How does a binder grip a patch of oily side chains that is mixed with negative charge? This is the problem posed by a site on phosphoenolpyruvate--glycerone phosphotransferase from Eubacteriales, where helices display methionines and a phenylalanine alongside glutamates, with aspartates in nearby loops. Nonpolar groups generally benefit from being covered, whereas carboxylates give up their water only at a cost.

Target sequence: MVGIVIVSHSEKIAEGVKEVAEQMVPEVKIYSAGGTDDGRIGTDAMKISAAIENAFDKDGVILLFDLGSSLMNAEMAIEFLDEDIKSKVEIIDAPLVEGTIVTAVYASMNKTIEEIKDNLKSMSLNKY

The binder is a 72-residue minibinder that meets the site with its first and second helices.

Starting sequence: SLSPADLRLLRYLDIVLDLIDRAKTVAQVAKFEKGFLGMAQSMKAQVDPGVRLRAVQQIRDAAAGRIAQLRQ

Folding the sequences together gives this model.
């Protein structure tokens, strides 16, 4: 099953989105990576990298993010991963809440990263 | 002046310099240095060569300095 990581400038936002998605799709593997390692507003590439490793199964991981400024830490986080994990991680530009829920539903149906990515294209916000 | 790609590389530089400064092990420093060097290489065609080489040197210097601190 594809895992999900929620990247946000706020730990509370990432946890809230996770809670909503888990209520609707209890079987999905969702990890939050919001805020800095010391709990401030911002993003932390190490926190994101650790969340990807926790969410990772052989089927890969999809990252959703709150704002375009989160993207750079997410991209660096992916660069820190082992090559076999890195090749199976995708960042998707979709609305954070709705995009996470839709991703969770498709992941629970055993859809691949490519299938999920294709189904989310119509929701793109061009955040980057 | 700096291009959009130059500015993106410098933002990645800031991210990784902070990670190196907070690293707790030599292995973490090596991971962060390798990650930045890979990102800089992937951007080679878009970034001014001088900007890229300077950023790479800053990462190498920061990594060496942090490794020296961790070995004391």
């Amino acid at each position: 099953m594809v895992g999900i990581v929620i990247v946000s400038h706020s730990e509370k936002i990432a946890e809230g989105v996770k809670e909503v998605a888990e209520q609707m799709v209890p079987e999905v593997k969702i990890y939050s990576a919001g805020g800095t390692d010391d709990g401030r507003i911002g993003t932390d590439a190490m926190k994101i990298s650790a969340a990807i490793e926790n969410a990772f199964d052989k089927d890969g991981v999809i990252l959703l993010f709150d704002l375009g400024s989160s993207l750079m830490n997410a991209e660096m986080a992916i660069e820190f991963l082992d090559e076999d994990i890195k090749s199976k991680v995708e960042i998707i530009d979709a609305p954070l809440v709705e995009g996470t829920i839709v991703t969770a539903v498709y992941a629970s149906m055993n859809k691949t990263i490519e299938e999920i990515k294709d189904n989310l294209k119509s929701m793109s916000l061009n955040k980057y | 002046s700096l291009s959009p790609a130059d500015l993106r590389l410098l933002r990645y530089l800031d991210i990784v310099l902070d990670l190196i400064d907070r690293a707790k092990t030599v292995a973490q420093v090596a991971k962060f240095e390798k990650g930045f060097l890979g990102m800089a290489q992937s951007m080679k065609a878009q970034v001014d060569p001088g900007v890229r080489l300077r950023a790479v040197q800053q990462i190498r210097d920061a990594a060496a300095g942090r490794i020296a601190q961790l070995r004391q």

The structures and binding outcomes described here all come from computation, not measurement. Each mutant is made from the best design so far and compared with it.

## Mutant 1: R11D

R11D is predicted to be harmless. Arg11, on the binder's first helix, rests against the target's Met72, and aspartate does the same. Since even a charge reversal makes little difference, this contact seems to ask little of the side chain. The starting design is retained.

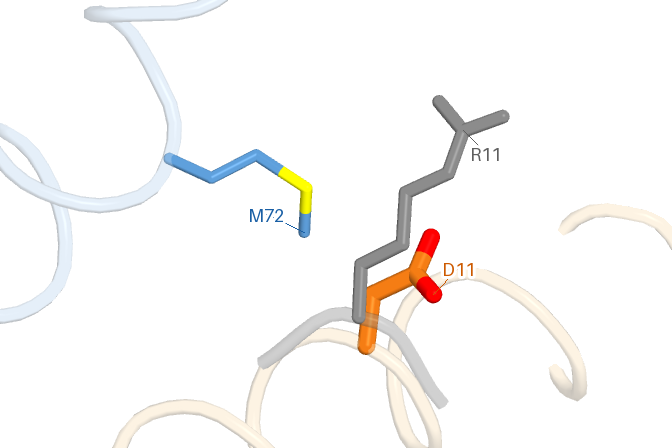
R11D beside Met72, with the old side chain in gray, the new one in orange and the target residue in blue. In every panel, a dashed line is a polar contact in that particular model; the text follows the consensus of the predictions, so the two can differ.

## Mutant 2: Y12K

With Y12K, predicted affinity decreases, and the substitution is dropped. Tyr12, on the binder's first helix, lies against the target's Met72, Glu75 and Met76 and hydrogen bonds to Glu75. Lysine reaches the same residues and forms a salt bridge with Glu75, while the binder's Arg22 loses its bridge to the target's Asp44. The new charge pair apparently cannot replace a broad ring beside the methionines.

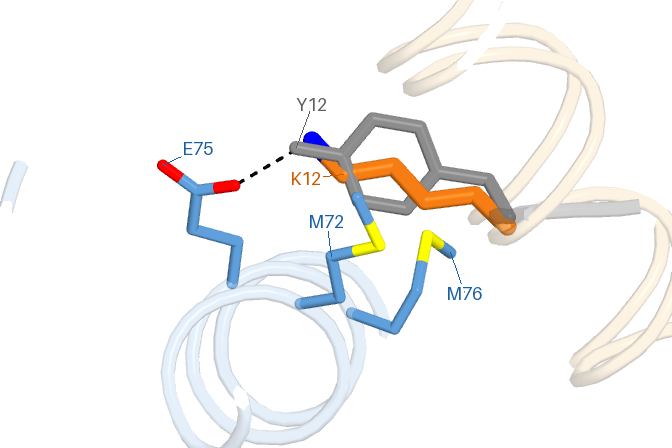
Y12K with the target's Met72, Glu75 and Met76.

## Mutant 3: F32D

F32D brings a large predicted loss. Phe32, on the binder's second helix, sits against the target's Met46 and Phe80, and with aspartate there the binder cannot be placed reliably. A carboxylate is probably too short and too strongly hydrated for these nonpolar neighbors. Phenylalanine stays.

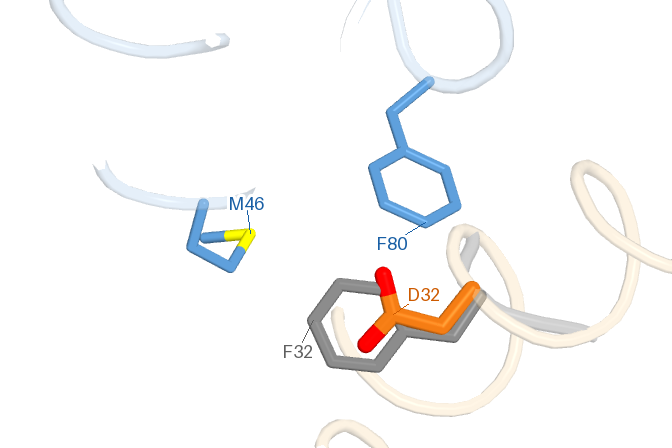
F32D laid onto the earlier design's pose, with the target's Met46 and Phe80.

## Mutant 4: V16A and M39I

Together, V16A and M39I are computed to be unfavorable. On the binder's first helix, Val16 covers the target's Met76, which alanine only grazes. On the second, Met39 spans the target's Glu75, Met76 and Glu79, whereas isoleucine misses Glu75. The binder's Ile15 and Arg22 also lose their contacts with the target's Asn73 and Asp44, respectively. Looser packing is a plausible cause, but neither substitution is isolated, and neither is kept.

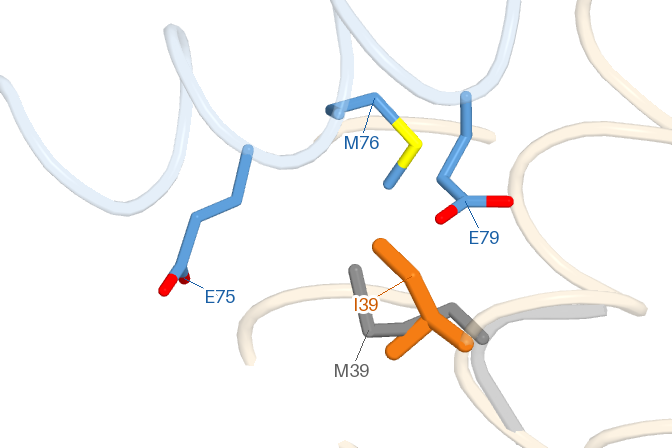
M39I with the target's Glu75, Met76 and Glu79.

## Mutant 5: R11Y and K31I

The mutant carrying R11Y and K31I is expected to be a much weaker binder and is set aside. Beforehand, the binder's Arg11 touches the target's Met72, and Lys31 on its second helix leans on the target's Phe80. Afterward, no dependable binding arrangement emerges, so the contacts cannot tell us which substitution is responsible.

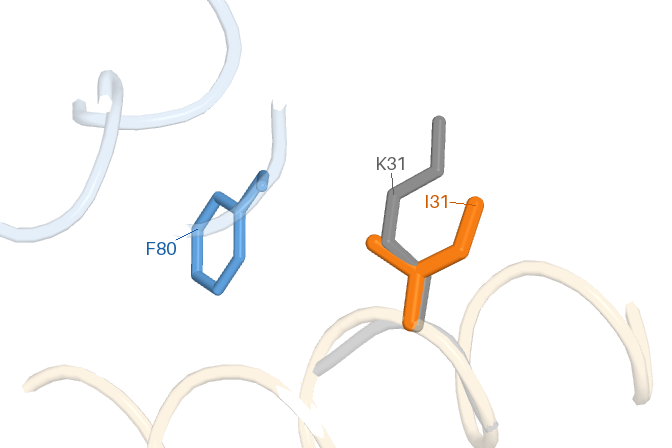
K31I laid onto the earlier design's pose, with the target's Phe80.

## Mutant 6: Y12I

Y12I is predicted to be very harmful. The tyrosine's fit against the target's Met72, Glu75 and Met76 gives way to an uncertain complex. Hydrophobicity alone seems insufficient: isoleucine branches near the backbone and may lack the reach that tyrosine and even lysine provide. Tyrosine remains.

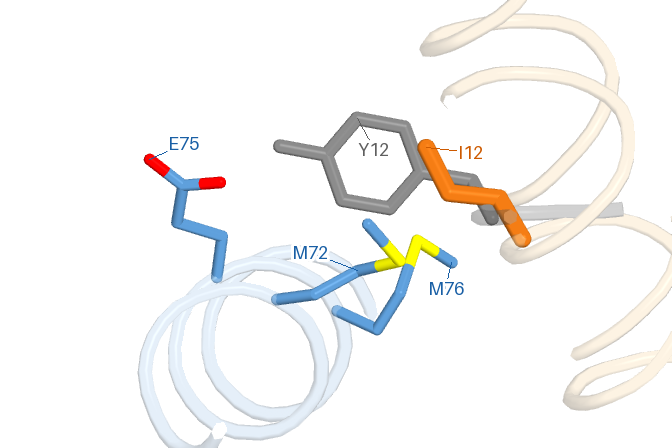
Y12I with the target's Met72, Glu75 and Met76.

## Mutant 7: R22E

R22E gives a predicted loss and is not kept. Arg22, on the binder's first helix, forms salt bridges with the target's loop residues Asp37 and Asp44. Glutamate finds no lasting partner, and its negative charge is probably repelled by these aspartates.

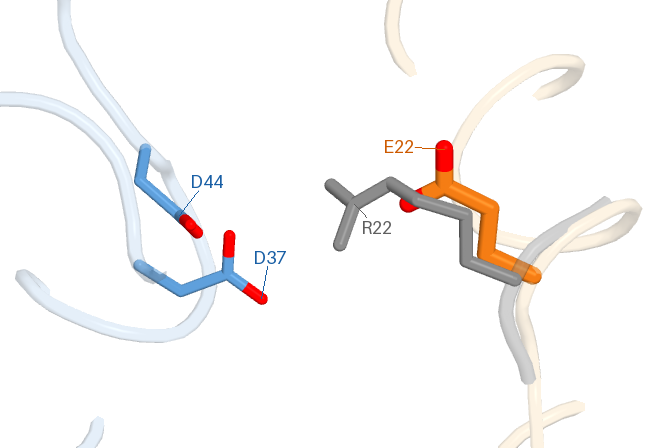
R22E with the target's Asp37 and Asp44.

## Mutant 8: S42K

With S42K, predicted affinity increases. Ser42, on the binder's second helix, makes no consistent contact with the target. Lysine lies along the target's Glu79 and forms a salt bridge with it, so added length and positive charge probably explain the gain. S42K is carried forward.

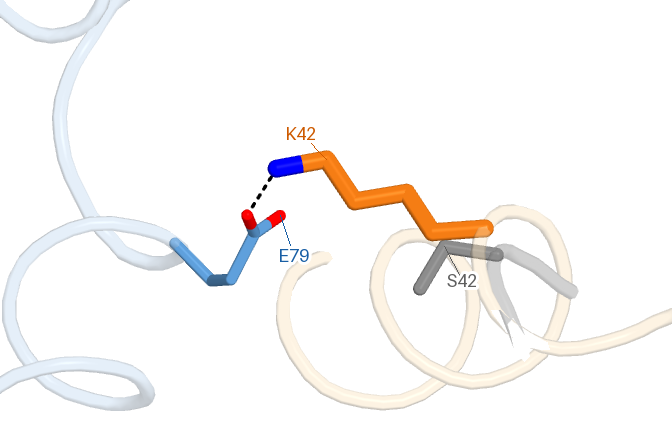
S42K with the target's Glu79.

## Mutant 9: R11G and G38S

The combination of R11G and G38S is computed to be favorable. Glycine at binder position 11 gives up most of the contact with the target's Met72. On the binder's second helix, Gly38 only brushes the target's Glu79, whereas serine donates a hydrogen bond to it. That bond is an attractive explanation, although neither substitution is tested alone. Both join S42K in the best design so far.

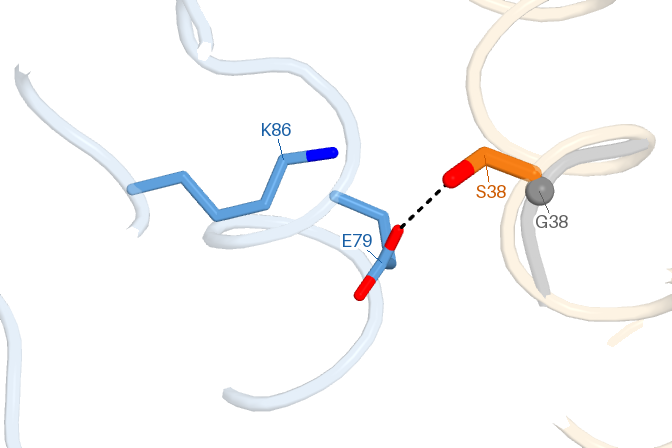
G38S with the target's Glu79 and Lys86.

## Mutant 10: R22K

R22K leaves predicted affinity about the same. At this stage the binder's Arg22 pairs with the target's Asp37, while lysine holds no persistent contact. Glutamate also loses contact here but is unfavorable, which suggests that the charge near the acidic loops matters more than a particular salt bridge. Arginine stays.

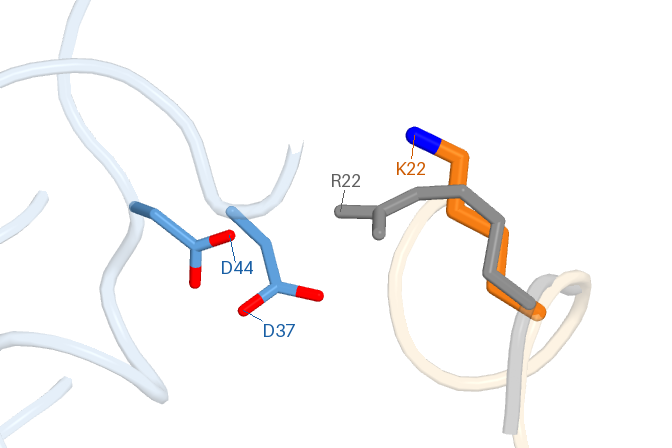
R22K with the target's Asp37 and Asp44.

## Mutant 11: Y12F

Y12F is computed to be neutral. Phenylalanine preserves the packing against the target's Met72, Glu75 and Met76 without the hydrogen bond to Glu75, and the binder's Arg22 regains its bridge to the target's Asp44. Set beside lysine and isoleucine, this points to the aromatic ring as the valuable part of tyrosine. The best design so far is unchanged.

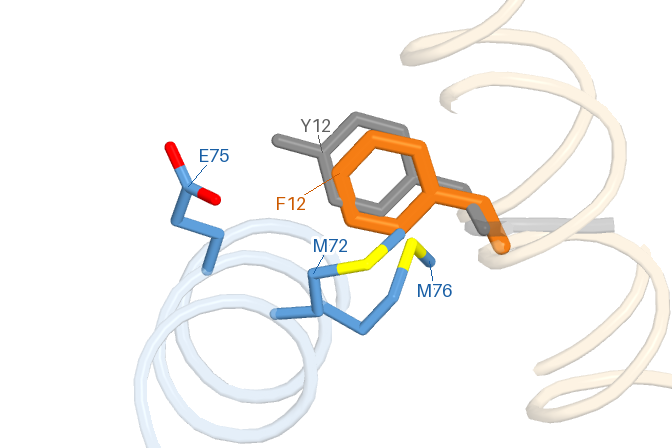
Y12F with the target's Met72, Glu75 and Met76.

## Mutant 12: M39Y

Predicted affinity decreases sharply with M39Y. The binder's Met39 fits across the target's Glu75, Met76 and Glu79, but the tyrosine mutant has no well-defined placement. A flexible, unbranched chain may suit a space that a rigid ring cannot fit. Methionine is retained.

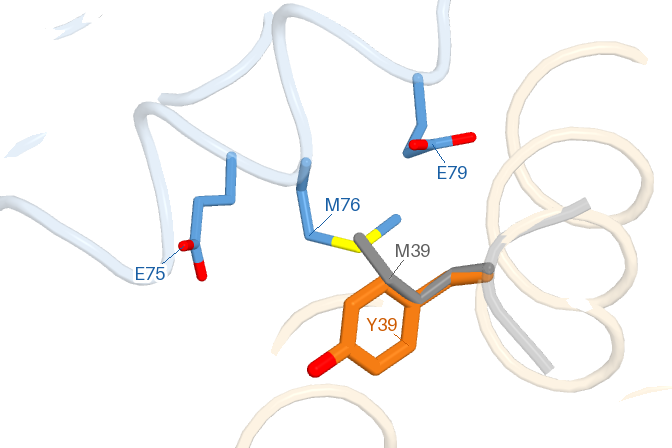
M39Y with the target's Glu75, Met76 and Glu79.

## Mutant 13: K31R

K31R is predicted to be harmless, with no clear gain. Like lysine, arginine rests on the target's Phe80. It adds hydrogen bonds to the target's Ser49 and Phe80 backbone and a salt bridge to its Glu53, while the binder's Arg22 again pairs with the target's Asp44. These polar contacts may merely repay the cost of displacing water. Lysine stays.

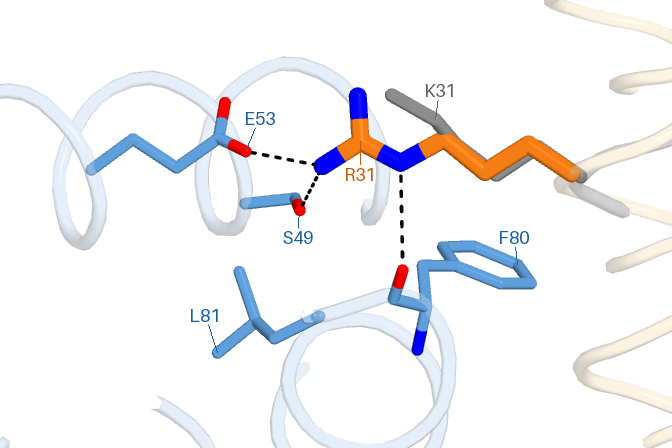
K31R with the target's Ser49, Glu53, Phe80 and Leu81.

## Mutant 14: L13R

L13R yields a predicted gain. Neither leucine nor arginine at this position on the binder's first helix keeps contact with the target, although the binder's Arg22 recovers its bridge to the target's Asp44. That bridge also returns in neutral mutants, so the contacts do not explain the result. General attraction to an acidic surface is one possibility. L13R is carried forward.

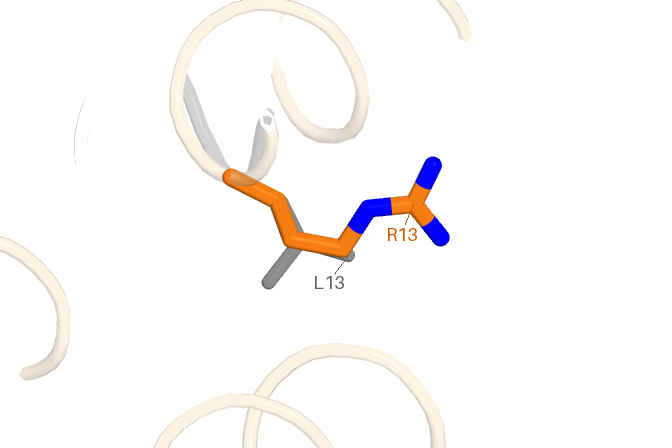
L13R, with no target residue close enough to be drawn.

## Mutant 15: Q28V and K31W

Q28V with K31W is computed to be strongly unfavorable. Gln28, on the binder's second helix, skims the target's Met46, and valine loses that touch. Tryptophan at binder position 31 keeps the contact with the target's Phe80, hydrogen bonds to its backbone and also reaches Met46, from which the binder's Leu19 separates. The large ring may displace existing packing, but the effects of the substitutions cannot be separated. Both are dropped.

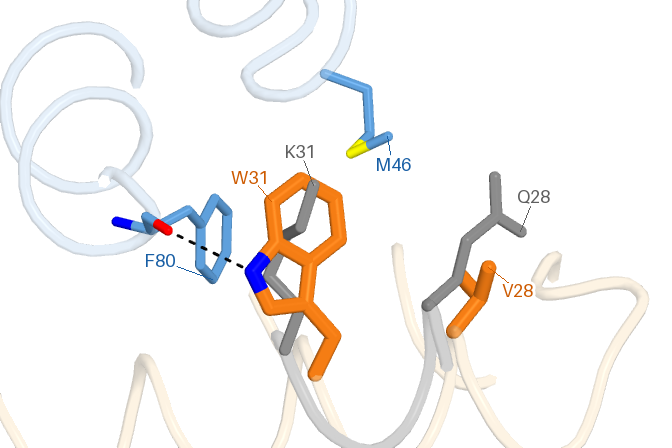
K31W and Q28V with the target's Met46 and Phe80.

## Mutant 16: Y12E and S38Q

Pairing Y12E with S38Q causes a large predicted loss, and neither is kept. The binder's Tyr12 ordinarily meets the target's Met72, Glu75 and Met76, and its Ser38 hydrogen bonds to the target's Glu79. The mutant complex is too uncertain to interpret. Trading the ring for a negative charge beside Glu75 is plausibly costly, though the longer glutamine may contribute.

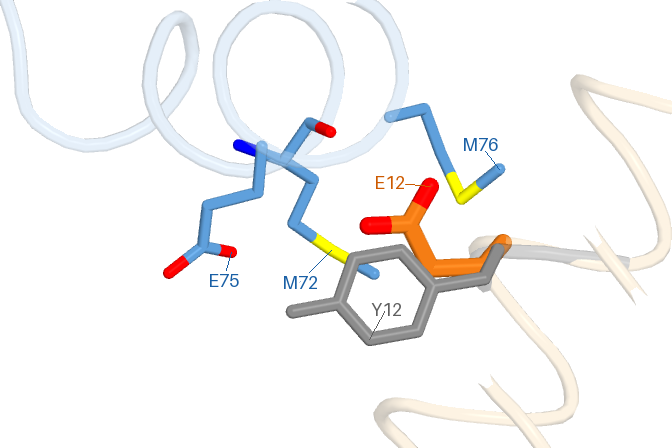
Y12E laid onto the earlier design's pose, with the target's Met72, Glu75 and Met76.

## Mutant 17: V16L

The V16L mutant is expected to be a far weaker binder. Leucine keeps valine's contact with the target's Met76 and extends to its Phe80. However, the binder's Ile15 and Leu19 come away from the target's Met76 and Met46, respectively. The extra bulk seems to prop neighboring side chains off the surface, so valine stays.

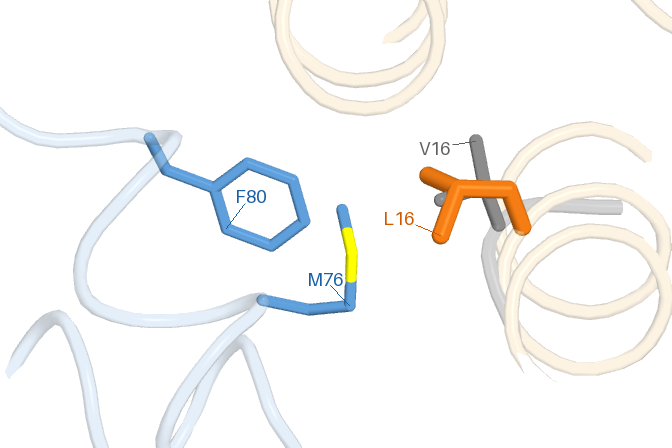
V16L with the target's Met76 and Phe80.

## Mutant 18: G35F

G35F is predicted to be severely harmful. Gly35, on the binder's second helix, lightly touches the target's Met76, Glu79 and Phe80, and with phenylalanine no convincing complex is modelled. Glycine probably allows a close approach that leaves no room for a ring, and it is retained.

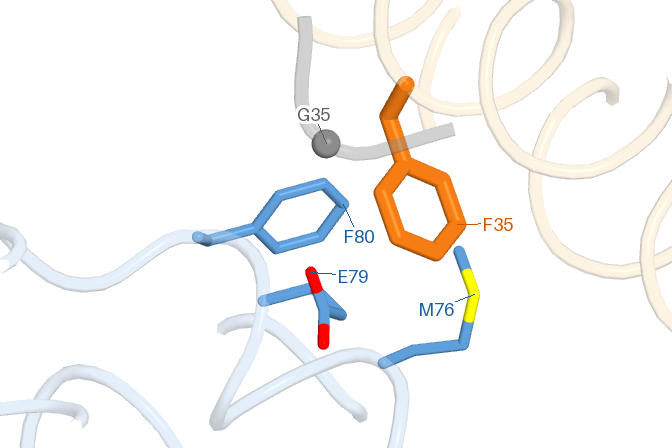
G35F with the target's Met76, Glu79 and Phe80.

## What this target wants

The best design overall is mutant 14, which carries R11G, L13R, G38S and S42K. It is expected to be a much stronger binder than the starting design, and its interface is predicted with confidence.

Final sequence: SLSPADLRLLGYRDIVLDLIDRAKTVAQVAKFEKGFLSMAQKMKAQVDPGVRLRAVQQIRDAAAGRIAQLRQ

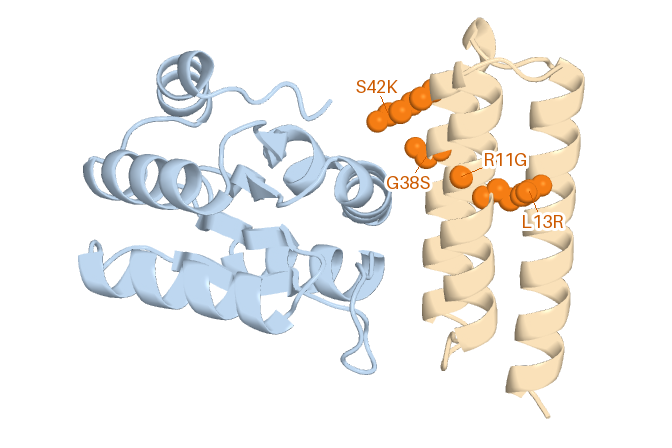
The whole final complex, with the target in pale blue, the binder in pale orange and the side chains that differ from the start as orange spheres.

The predictions favor a closely fitted nonpolar center. The binder's Tyr12, Ile15, Val16 and Met39 cover the region around the target's Met72 and Met76, while its Leu19, Lys31 and Phe32 cover the region of the target's Met46 and Phe80. Among the side chains tried, the preference is for tyrosine or phenylalanine at binder position 12, valine at 16, lysine or arginine at 31, phenylalanine at 32, glycine at 35 and flexible methionine at 39.

Around that center, the predictions favor partners for the target's acids: a positive side chain at binder position 22 near the loop aspartates, and lysine at 42 facing the target's Glu79. Serine at binder position 38, tested together with glycine at 11, also fits this pattern, and arginine at 13 is favored without any direct contact. They argue against negative charge at binder positions 22 and 32, removing the ring at 12, and added bulk at 16, 35 or 39.